Engineer: The target is coenzyme F420 hydrogenase subunit delta (frhD) from Methanocaldococcus jannaschii: MNETMKAEIESQDDELFDLTPSYLKKEIMVLACGNILFADDGFSVHVIEKLNKILTDKEKQKIALVDAGAGAPQQVLTLIDENSKTKKIIVVDVIDWGIKPGEIKIIEKDELPNPKYHRLDSHDWPLAPLLREVAEKYNIEVKVVGCQAKYISEPDVYIGLSEEVEKAVDKAVEIILRELRGD

The starting antibody Fv, numbered sequentially along each chain, is: VH: QVQLVQSGAEVKKPGASVKVSCKASGYTFTGYYMHWVRQAPGQGLEWMGRINPNSGGTNYDEKFQGRVTMTRDTSISTAYMELSRLRSDDTAVYYCARGYYRFWSGYMDVWGQGTTVTVSS VL: DIQMTQSPSFLSASVGDRVTITCRASQGISSYLAWYQQKPEKAPKRLIYAASSLQSGVPSRFSGSGSGTEFTLTISSLQPEDFATYYCQQYNSYPYTFGQGTKLEIK

Predicted structure:
Amino acid sequence: MNETMKAEIESQDDELFDLTPSYLKKEIMVLACGNILFADDGFSVHVIEKLNKILTDKEKQKIALVDAGAGAPQQVLTLIDENSKTKKIIVVDVIDWGIKPGEIKIIEKDELPNPKYHRLDSHDWPLAPLLREVAEKYNIEVKVVGCQAKYISEPDVYIGLSEEVEKAVDKAVEIILRELRGD
Amino acid sequence: QVQLVQSGAEVKKPGASVKVSCKASGYTFTGYYMHWVRQAPGQGLEWMGRINPNSGGTNYDEKFQGRVTMTRDTSISTAYMELSRLRSDDTAVYYCARGYYRFWSGYMDVWGQGTTVTVSS
Amino acid sequence: DIQMTQSPSFLSASVGDRVTITCRASQGISSYLAWYQQKPEKAPKRLIYAASSLQSGVPSRFSGSGSGTEFTLTISSLQPEDFATYYCQQYNSYPYTFGQGTKLEIK
């Protein structure tokens, strides 16, 4: 067995053991939370669908658009480690803040719950303190783009956004594009 | 209509265990956290912990760790709280309460009617 | 643990009065605070969440304000049905904690 053959085997072994999700190999993550089946709870999916059409292929080399609805956003965040390329996370979700339906609230890292006072014995973290913990541990910038929902239809299936939240999709896209493009 | 209906009152001796049930209706049970809060006679509210009914994951107040077990049966939309090694100061009304699952989880929007547990020797 | 301290513990007021109840957190909790009303022999009922957001169906005479460590519940014109015990609750971090309660009696 010569040196060339040995090197090829070692290269294949490295590739076979790289289980890093592709979204962790990009510097910016746009994380959509919510379920399109429950009326306004689908807000974030509509936002990332529009971003997907607007972003260039070059921009998508740096920006991961992640629909966490099926895989739970906590699961996405727990895979981040010191080897991940993530430098910024933009979370898109509906909120229940009691403000006008369709109004967007921007939540910064230091406004998230402080995880160092949590006594967690659980196999499941709440999303907001987990986001802050991960961001502080790995020095990741965080911005939450939250839209006040008018109507979440759960348990009934209803596909479609309220008029107020639908209008907010374009505003959220604008805010996120400025953040992504440095405006 | 969202509703939480709890099991009936219990009288227990010190050292026994109690298991309180909380049946949910009118919403997707696995889409919300379930919290347990107790209130001793003439006293304030005391958070005991919560369960994520989807994963079964729990978070307990340290003072109950080792004595409390929160579980659920998703097939009948029911949460359970079991407290073991009961003492007279565990006499209280025990509430289940639903909380929003996402970023805002921690406030409790719908409460059960409460279950009185009396521990007397 | 984050301690929540309410003041006053007991309050007596007349119908039509403006009533203010305060809640102080032992450390910063941003706006992760809720207010509950509890009548005798009943489960608590949420009035306010996110420090200042009024729960749907709650009369507009109730309002909340504050952030960080100091929070206020105000009843602008007290009604007979407002006699109850009021609790603040932080949900910034586990364990979630309640204030000791404020019992409001109508003169």
């Amino acid at each position: 067995m010569n040196e060339t053959m040995k090197a090829e085997i070692e290269s294949q072994d490295d590739e076979l053991f790289d289980l890093t999700p592709s979204y962790l190999k990009k510097e910016i993550m746009v994380l959509a939370c919510g379920n399109i089946l429950f009326a306004d709870d689908g807000f974030s999916v509509h936002v990332i669908e529009k971003l997907n059409k607007i972003l260039t292929d070059k921009e998508k080399q740096k920006i991961a658009l992640v629909d966490a609805g099926a895989g739970a956003p906590q699961q996405v965040l727990t895979l981040i480690d010191e080897n991940s390329k993530t430098k910024k996370i933009i979370v898109v979700d509906v909120i229940d803040w009691g403000i006008k339906p369709g109004e967007i609230k921007i939540i910064e890292k230091d406004e998230l719950p402080n995880p160092k006072y949590h006594r967690l014995d659980s196999h499941d973290w709440p999303l907001a303190p987990l986001l802050r913990e991960v961001a502080e541990k790995y020095n990741i910038e965080v911005k939450v783009v939250g839209c006040q929902a008018k109507y979440i239809s759960e348990p009934d299936v209803y596909i479609g956004l309220s008029e107020e939240v639908e209008k907010a999709v374009d505003k959220a896209v604008e805010i996120i594009l400025r953040e992504l493009r440095g405006d | 209509q969202v509703q939480l209906v709890q099991s009936g009152a219990e009288v227990k001796k010190p050292g026994a265990s109690v298991k309180v049930s909380c049946k949910a209706s009118g919403y997707t049970f696995t889409g919300y956290y379930m919290h347990w809060v107790r209130q001793a006679p003439g006293q304030g509210l005391e958070w005991m912990g919560r369960i994520n009914p989807n994963s079964g994951g729990t978070n307990y107040d340290e003072k109950f760790q080792g004595r409390v077990t929160m579980t659920r049966d998703t097939s009948i939309s029911t949460a359970y709280m079991e407290l073991s090694r009961l003492r007279s100061d565990d006499t209280a009304v025990y509430y289940c309460a639903r909380g929003y699952y996402r970023f805002w989880s921690g406030y409790m929007d719908v409460w059960g009617q409460g279950t009185t547990v009396t521990v007397s020797s | 643990d984050i301690q929540m301290t309410q003041s006053p513990s007991f309050l007596s007021a007349s119908v039509g009065d403006r009533v203010t109840i305060t809640c102080r957190a032992s450390q910063g909790i941003s706006s992760y605070l809720a207010w509950y009303q509890q009548k005798p022999e009943k489960a608590p009922k949420r009035l306010i969440y996110a420090a200042s957001s009024l729960q749907s169906g709650v009369p507009s005479r109730f309002s909340g304000s504050g952030s960080g460590t100091e929070f206020t519940l105000t009843i602008s014109s007290l009604q007979p049905e407002d006699f109850a015990t009021y609790y603040c609750q932080q949900y910034n971090s586990y364990p979630y904690t309640f204030g000791q309660g404020t019992k409001l009696e109508i003169k």

Analyst: All structures and binding effects here are computed estimates that only experiments could confirm.

Engineer: Rate light S93->L, in CDR-L3, for binding. The starting design has no reliable pose, so the serine's contacts are unknown.

Analyst: Harmful, the predictions suggest. The pose remains uncertain, so contacts cannot explain why. The start stays as the baseline.

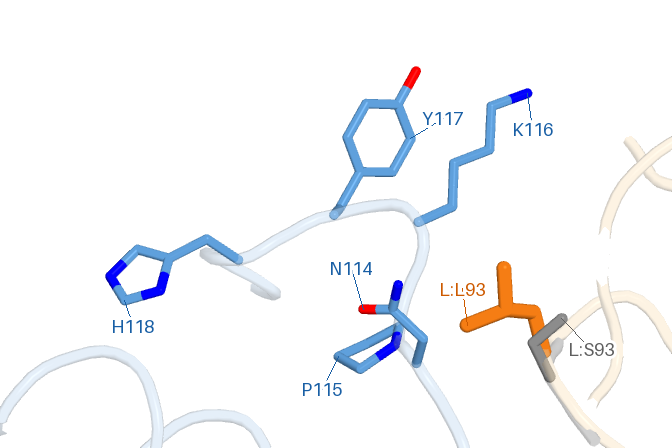
Light S93->L, with the old side chain gray, the new one orange and target residues N114 through H118 blue. In every panel, a dashed line is a polar contact in that particular model; the text goes by what most predictions agree on, which may be fewer bonds.

Engineer: Is heavy R50->W, in CDR-H2, worth synthesizing for tighter binding? The arginine's contacts are also unknown.

Analyst: Yes, predicted binding is far better, and this becomes the baseline. A credible pose emerges, with the tryptophan against target D124 and W125. Either the added ring or the removal of a long, positive side chain could be responsible.

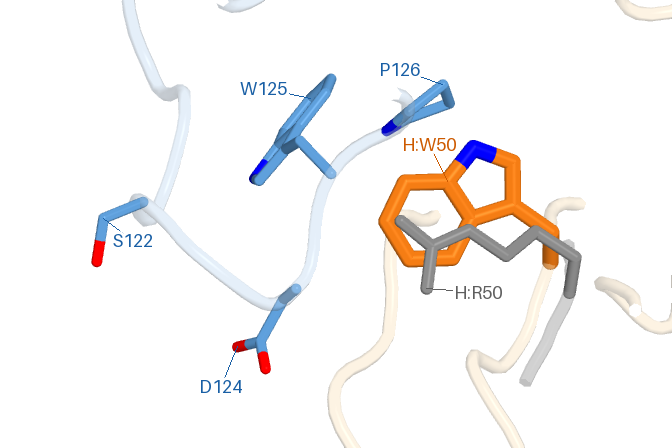
Heavy R50->W beside target S122, D124, W125 and P126.

Engineer: Heavy H35->N + heavy W50->D + light N92->Y: keep or toss? The CDR-H1 histidine has no stable contact, the tryptophan touches target D124 and W125, and the CDR-L3 asparagine shares a backbone hydrogen bond with target N114.

Analyst: Keep; modelled binding improves, so all three enter the baseline. Neither new heavy residue holds a contact, but light Y92 lies against target P113, N114 and Y117. The pose shifts, adding a salt bridge from heavy E62 to target R119. No single swap earns the credit, though the ring at heavy 50 looks dispensable, so losing arginine may have been what helped earlier.

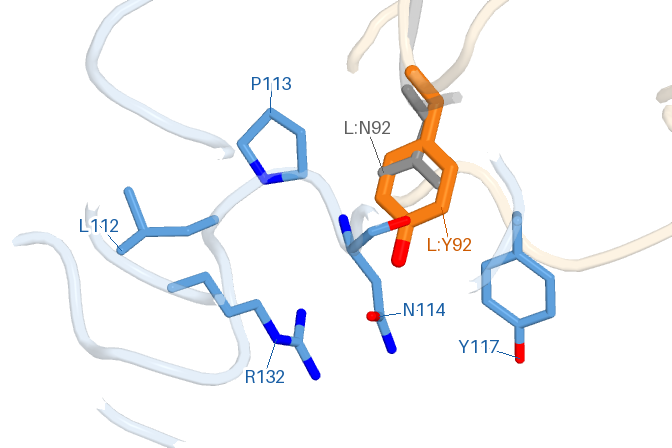
Light N92->Y beside target P113, N114 and Y117.

Engineer: Should heavy W104->V + heavy Y107->H + light Y94->F go into affinity maturation? In CDR-H3, heavy W104 meets target W97, I107, L112 and A128, while heavy Y107 grazes target D96. Light Y94 contacts target H118 through L120, W125 and P126.

Analyst: Optional; predicted binding is about the same, so the baseline stands. In a shifted pose, valine touches target P113, histidine has no lasting partner, and phenylalanine meets target Y117 and R119. A new salt bridge from heavy D50 to target R119 may help offset lost hydrogen bonds.

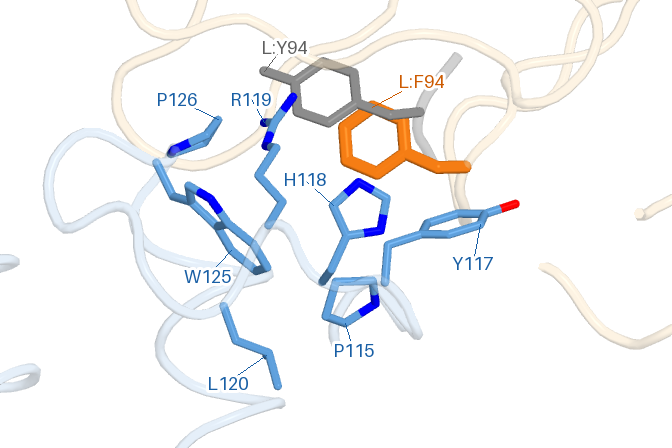
Light Y94->F beside target Y117, R119, W125 and P126.

Engineer: Rate heavy G99->S + light Y92->N. The CDR-H3 glycine makes no stable contact; the tyrosine touches target P113, N114 and Y117.

Analyst: Most likely harmful, as modelled. Serine finds no partner, asparagine retains only target P113, and heavy Y101 loses target D41. Reduced packing or a disturbed CDR-H3 could explain it.

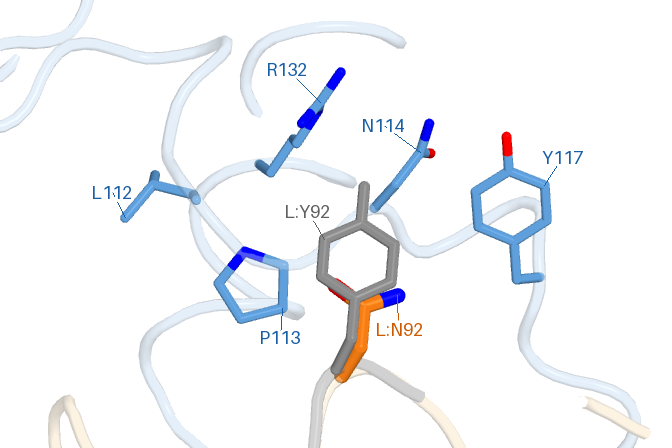
Light Y92->N beside target P113, N114 and Y117.

Engineer: Is heavy W104->Y + light Y92->N worth making? The old rings sit against the target patches around W97 and P113, respectively.

Analyst: No, it is predicted to bind worse. Heavy Y104 hydrogen-bonds to the backbone of target D96 and W97, and light N92 contacts target P113 and N114. However, the pose moves, separating heavy E62 from target R119 and heavy Y101 from target D41, which may outweigh the new bonds.

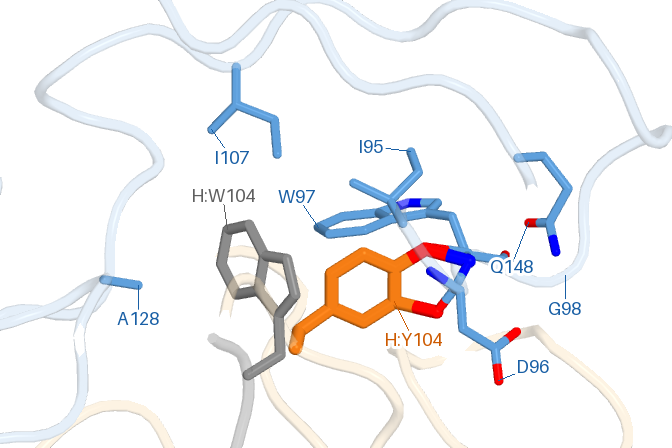
Heavy W104->Y beside target I95, D96 and W97.

Engineer: Heavy N54->R + heavy W104->F + light Y92->N: keep or toss? The CDR-H2 asparagine has no stable contact, and the two rings cover those same patches.

Analyst: Either; computed binding barely changes, and the baseline stays. Arginine reaches target G71, phenylalanine meets target W97, I107, P113 and A128, and light N92 only brushes target P113 and N114. Phenylalanine plausibly preserves much of tryptophan's hydrophobic packing.

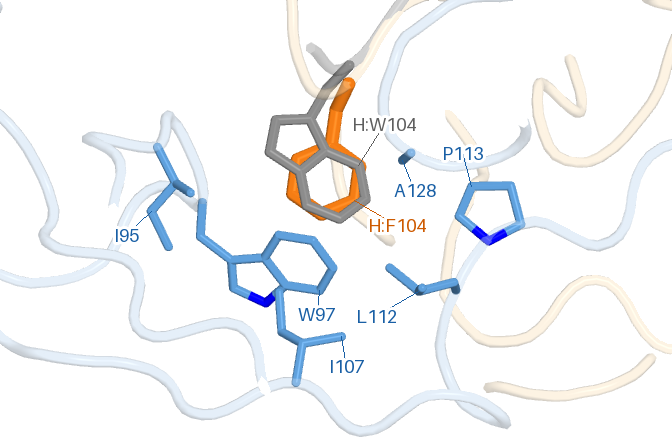
Heavy W104->F beside target W97, I107, P113 and A128.

Engineer: Should heavy G99->A + light Y92->N go into maturation? Again, the glycine lacks contacts and the tyrosine covers target P113, N114 and Y117.

Analyst: No; it is expected to undermine binding. Alanine gains no contact, and asparagine makes only a backbone bond to target N114. As with serine, hydrogen bonds from heavy Y101 to target D41 and heavy F103 to target A128 disappear. The loop may need glycine's small size or flexibility, although the light swap clouds that inference.

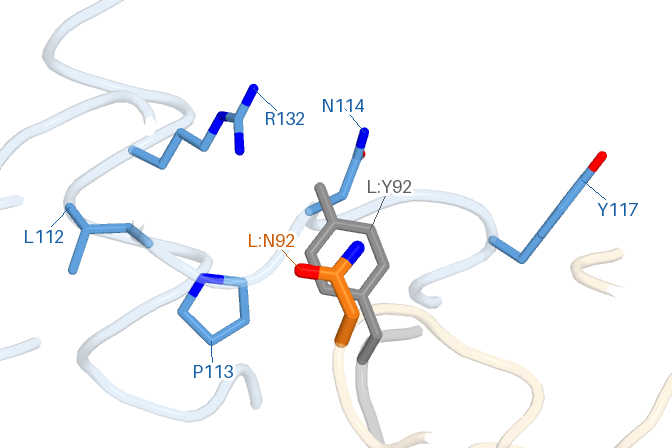
Light Y92->N beside target L112, P113, N114 and Y117.

Engineer: Rate heavy F103->W + heavy W104->F + light Y92->N. Heavy F103 touches target L127 and A128, bonding to the latter's backbone. The other two rings cover the target's W97 and P113 patches.

Analyst: Slightly beneficial in the predictions, so all three enter the baseline. Heavy W103 keeps the phenylalanine's contacts and adds target V91, D93, L131 and V144, with a hydrogen bond to that aspartate. Heavy F104 touches target P113 and A128, and light N92 touches target P113. Tryptophan's larger ring and NH donor seem suited to a hydrophobic pocket containing an acid, though its contribution is not isolated.

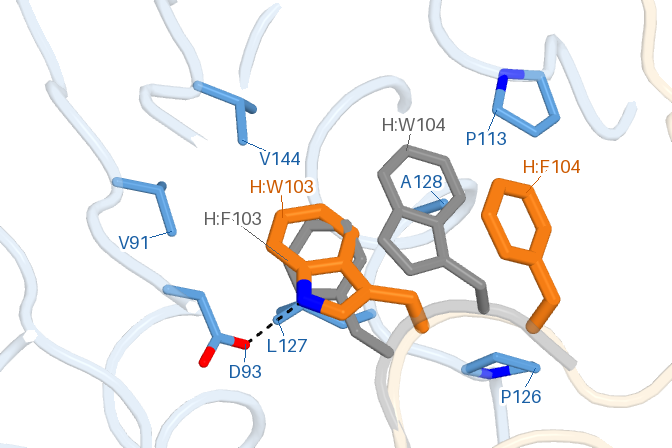
Heavy F103->W + heavy W104->F beside target V91, D93, P113, A128 and V144.

Engineer: Is heavy G99->D + heavy W103->F + heavy F104->W worth synthesizing? The glycine has no partner, the tryptophan fills that pocket, and the phenylalanine touches target P113 and A128.

Analyst: No, predicted binding is far worse. Aspartate makes no stable contact, heavy F103 occupies the pocket without bonding to target D93, and heavy W104 meets target W97 and I107. Heavy R102 loses its backbone bond to target L127. This variant differs from the serine and alanine variants only at heavy 99, suggesting that a negative charge there is especially disruptive.

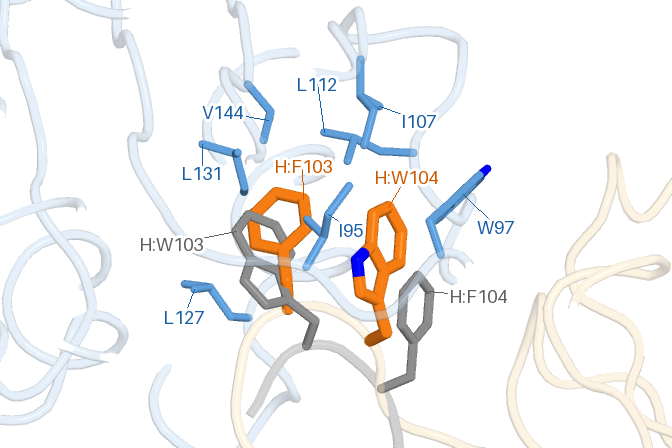
Heavy W103->F + heavy F104->W beside target W97, I107, L127 and L131.

Engineer: Heavy W103->F + heavy F104->W + heavy Y107->W: keep or toss? The first two residues hold the pocket and target P113; the tyrosine grazes target D96.

Analyst: Toss; modelled binding worsens. Heavy W107 still only grazes target D96, and heavy W104 bonds to the backbone of target V94. The pose shifts, and heavy F103 lacks the hydrogen bonds to target D93 and A128, possibly loosening the loop's hold.

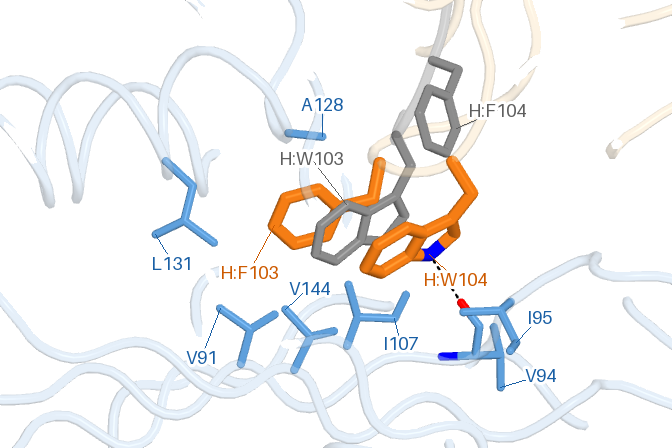
Heavy W103->F + heavy F104->W beside target V91, V94, I95 and A128.

Engineer: Should heavy N54->R + heavy W103->M + heavy F104->W go into maturation? The asparagine lacks contacts, while the rings again hold the pocket and target P113.

Analyst: Optional; predicted binding looks unaffected, so the baseline holds. Arginine touches target G71, and heavy W104 spans target W97, I107, P113 and A128. Methionine reaches target V144 and makes backbone bonds with target L127 and A128. A flexible hydrophobic side chain may suffice when that backbone pairing survives.

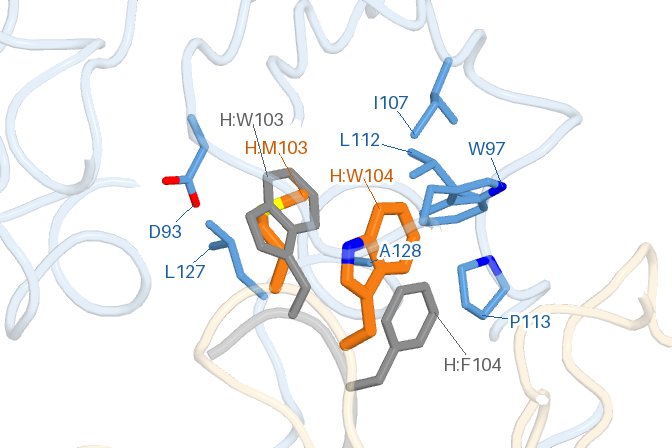
Heavy W103->M + heavy F104->W beside target D93, W97, L127 and A128.

Engineer: Rate heavy Y33->W + heavy W103->L. The CDR-H1 tyrosine bonds to the backbone of target D124 and W125 and touches P126; the tryptophan fills the pocket.

Analyst: Most likely neutral, as computed, leaving the baseline unchanged. Heavy W33 lies along target D124 through P126 without those bonds, and leucine touches just target D93, L127 and A128. New contacts, including heavy N59 with target H118, may compensate.

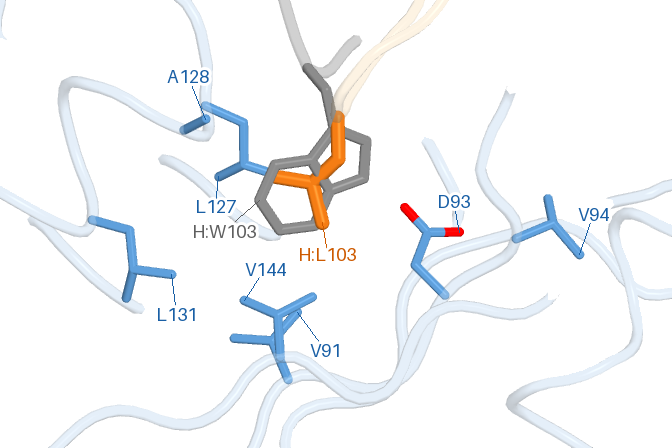
Heavy W103->L beside target D93, L127, A128 and V144.

Engineer: Is heavy W103->F + heavy F104->W + heavy G106->S worth making? The rings hold the pocket and target P113, and this CDR-H3 glycine has no stable contact.

Analyst: No, it is expected to bind worse. Serine finds no partner. Heavy F103 stays in the pocket and heavy W104 adds target I95, W97 and I107, but hydrogen bonds to target D93 and L127 are lost. The exchanged rings or a stiffer loop could be responsible.

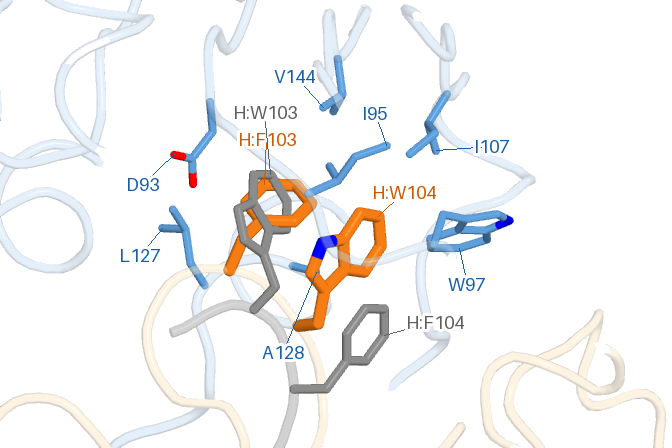
Heavy W103->F + heavy F104->W beside target D93, I95, W97 and L127.

Engineer: Which design is best overall?

Analyst: The one carrying heavy H35->N + heavy R50->D + heavy F103->W + heavy W104->F, with the original light chain. Its predicted binding is far better than the start's, with moderate confidence in the interface: VH: QVQLVQSGAEVKKPGASVKVSCKASGYTFTGYYMNWVRQAPGQGLEWMGDINPNSGGTNYDEKFQGRVTMTRDTSISTAYMELSRLRSDDTAVYYCARGYYRWFSGYMDVWGQGTTVTVSS VL: DIQMTQSPSFLSASVGDRVTITCRASQGISSYLAWYQQKPEKAPKRLIYAASSLQSGVPSRFSGSGSGTEFTLTISSLQPEDFATYYCQQYNSYPYTFGQGTKLEIK

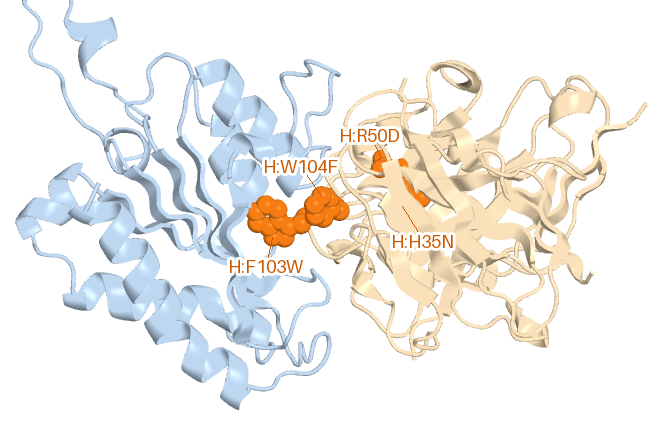
The final complex, with the target pale blue, the binder pale orange and side chains that differ from the start as orange spheres.

Engineer: What does this target want from a binder?

Analyst: The predictions favor an interface centered on CDR-H3. Heavy R102 forms salt bridges with target D41 and D93, while heavy Y100 and Y101 hydrogen-bond to target D96 and D41, respectively. Heavy 103 suits a large hydrophobic side chain, with tryptophan adding a hydrogen bond; methionine and leucine hold level in combinations. Heavy 104 accepts several nonpolar side chains.

Around that core, heavy T28 bonds to target E154, aromatics at heavy 33 and light 94 cover target D124 through P126, and light Y32 and Y49 rest against target W97. Several of these positions are never swapped, so their roles rest on modelled contacts alone.

The predictions also favor avoiding arginine at heavy 50 and keeping glycine at heavy 99, where aspartate fares worst. More tentatively, they disfavor serine at heavy 106, tyrosine at heavy 104 and leucine at light 93. Extra packing alone is no guarantee of better predicted binding, particularly when CDR-H3 loses hydrogen bonds to target D41, L127 or A128.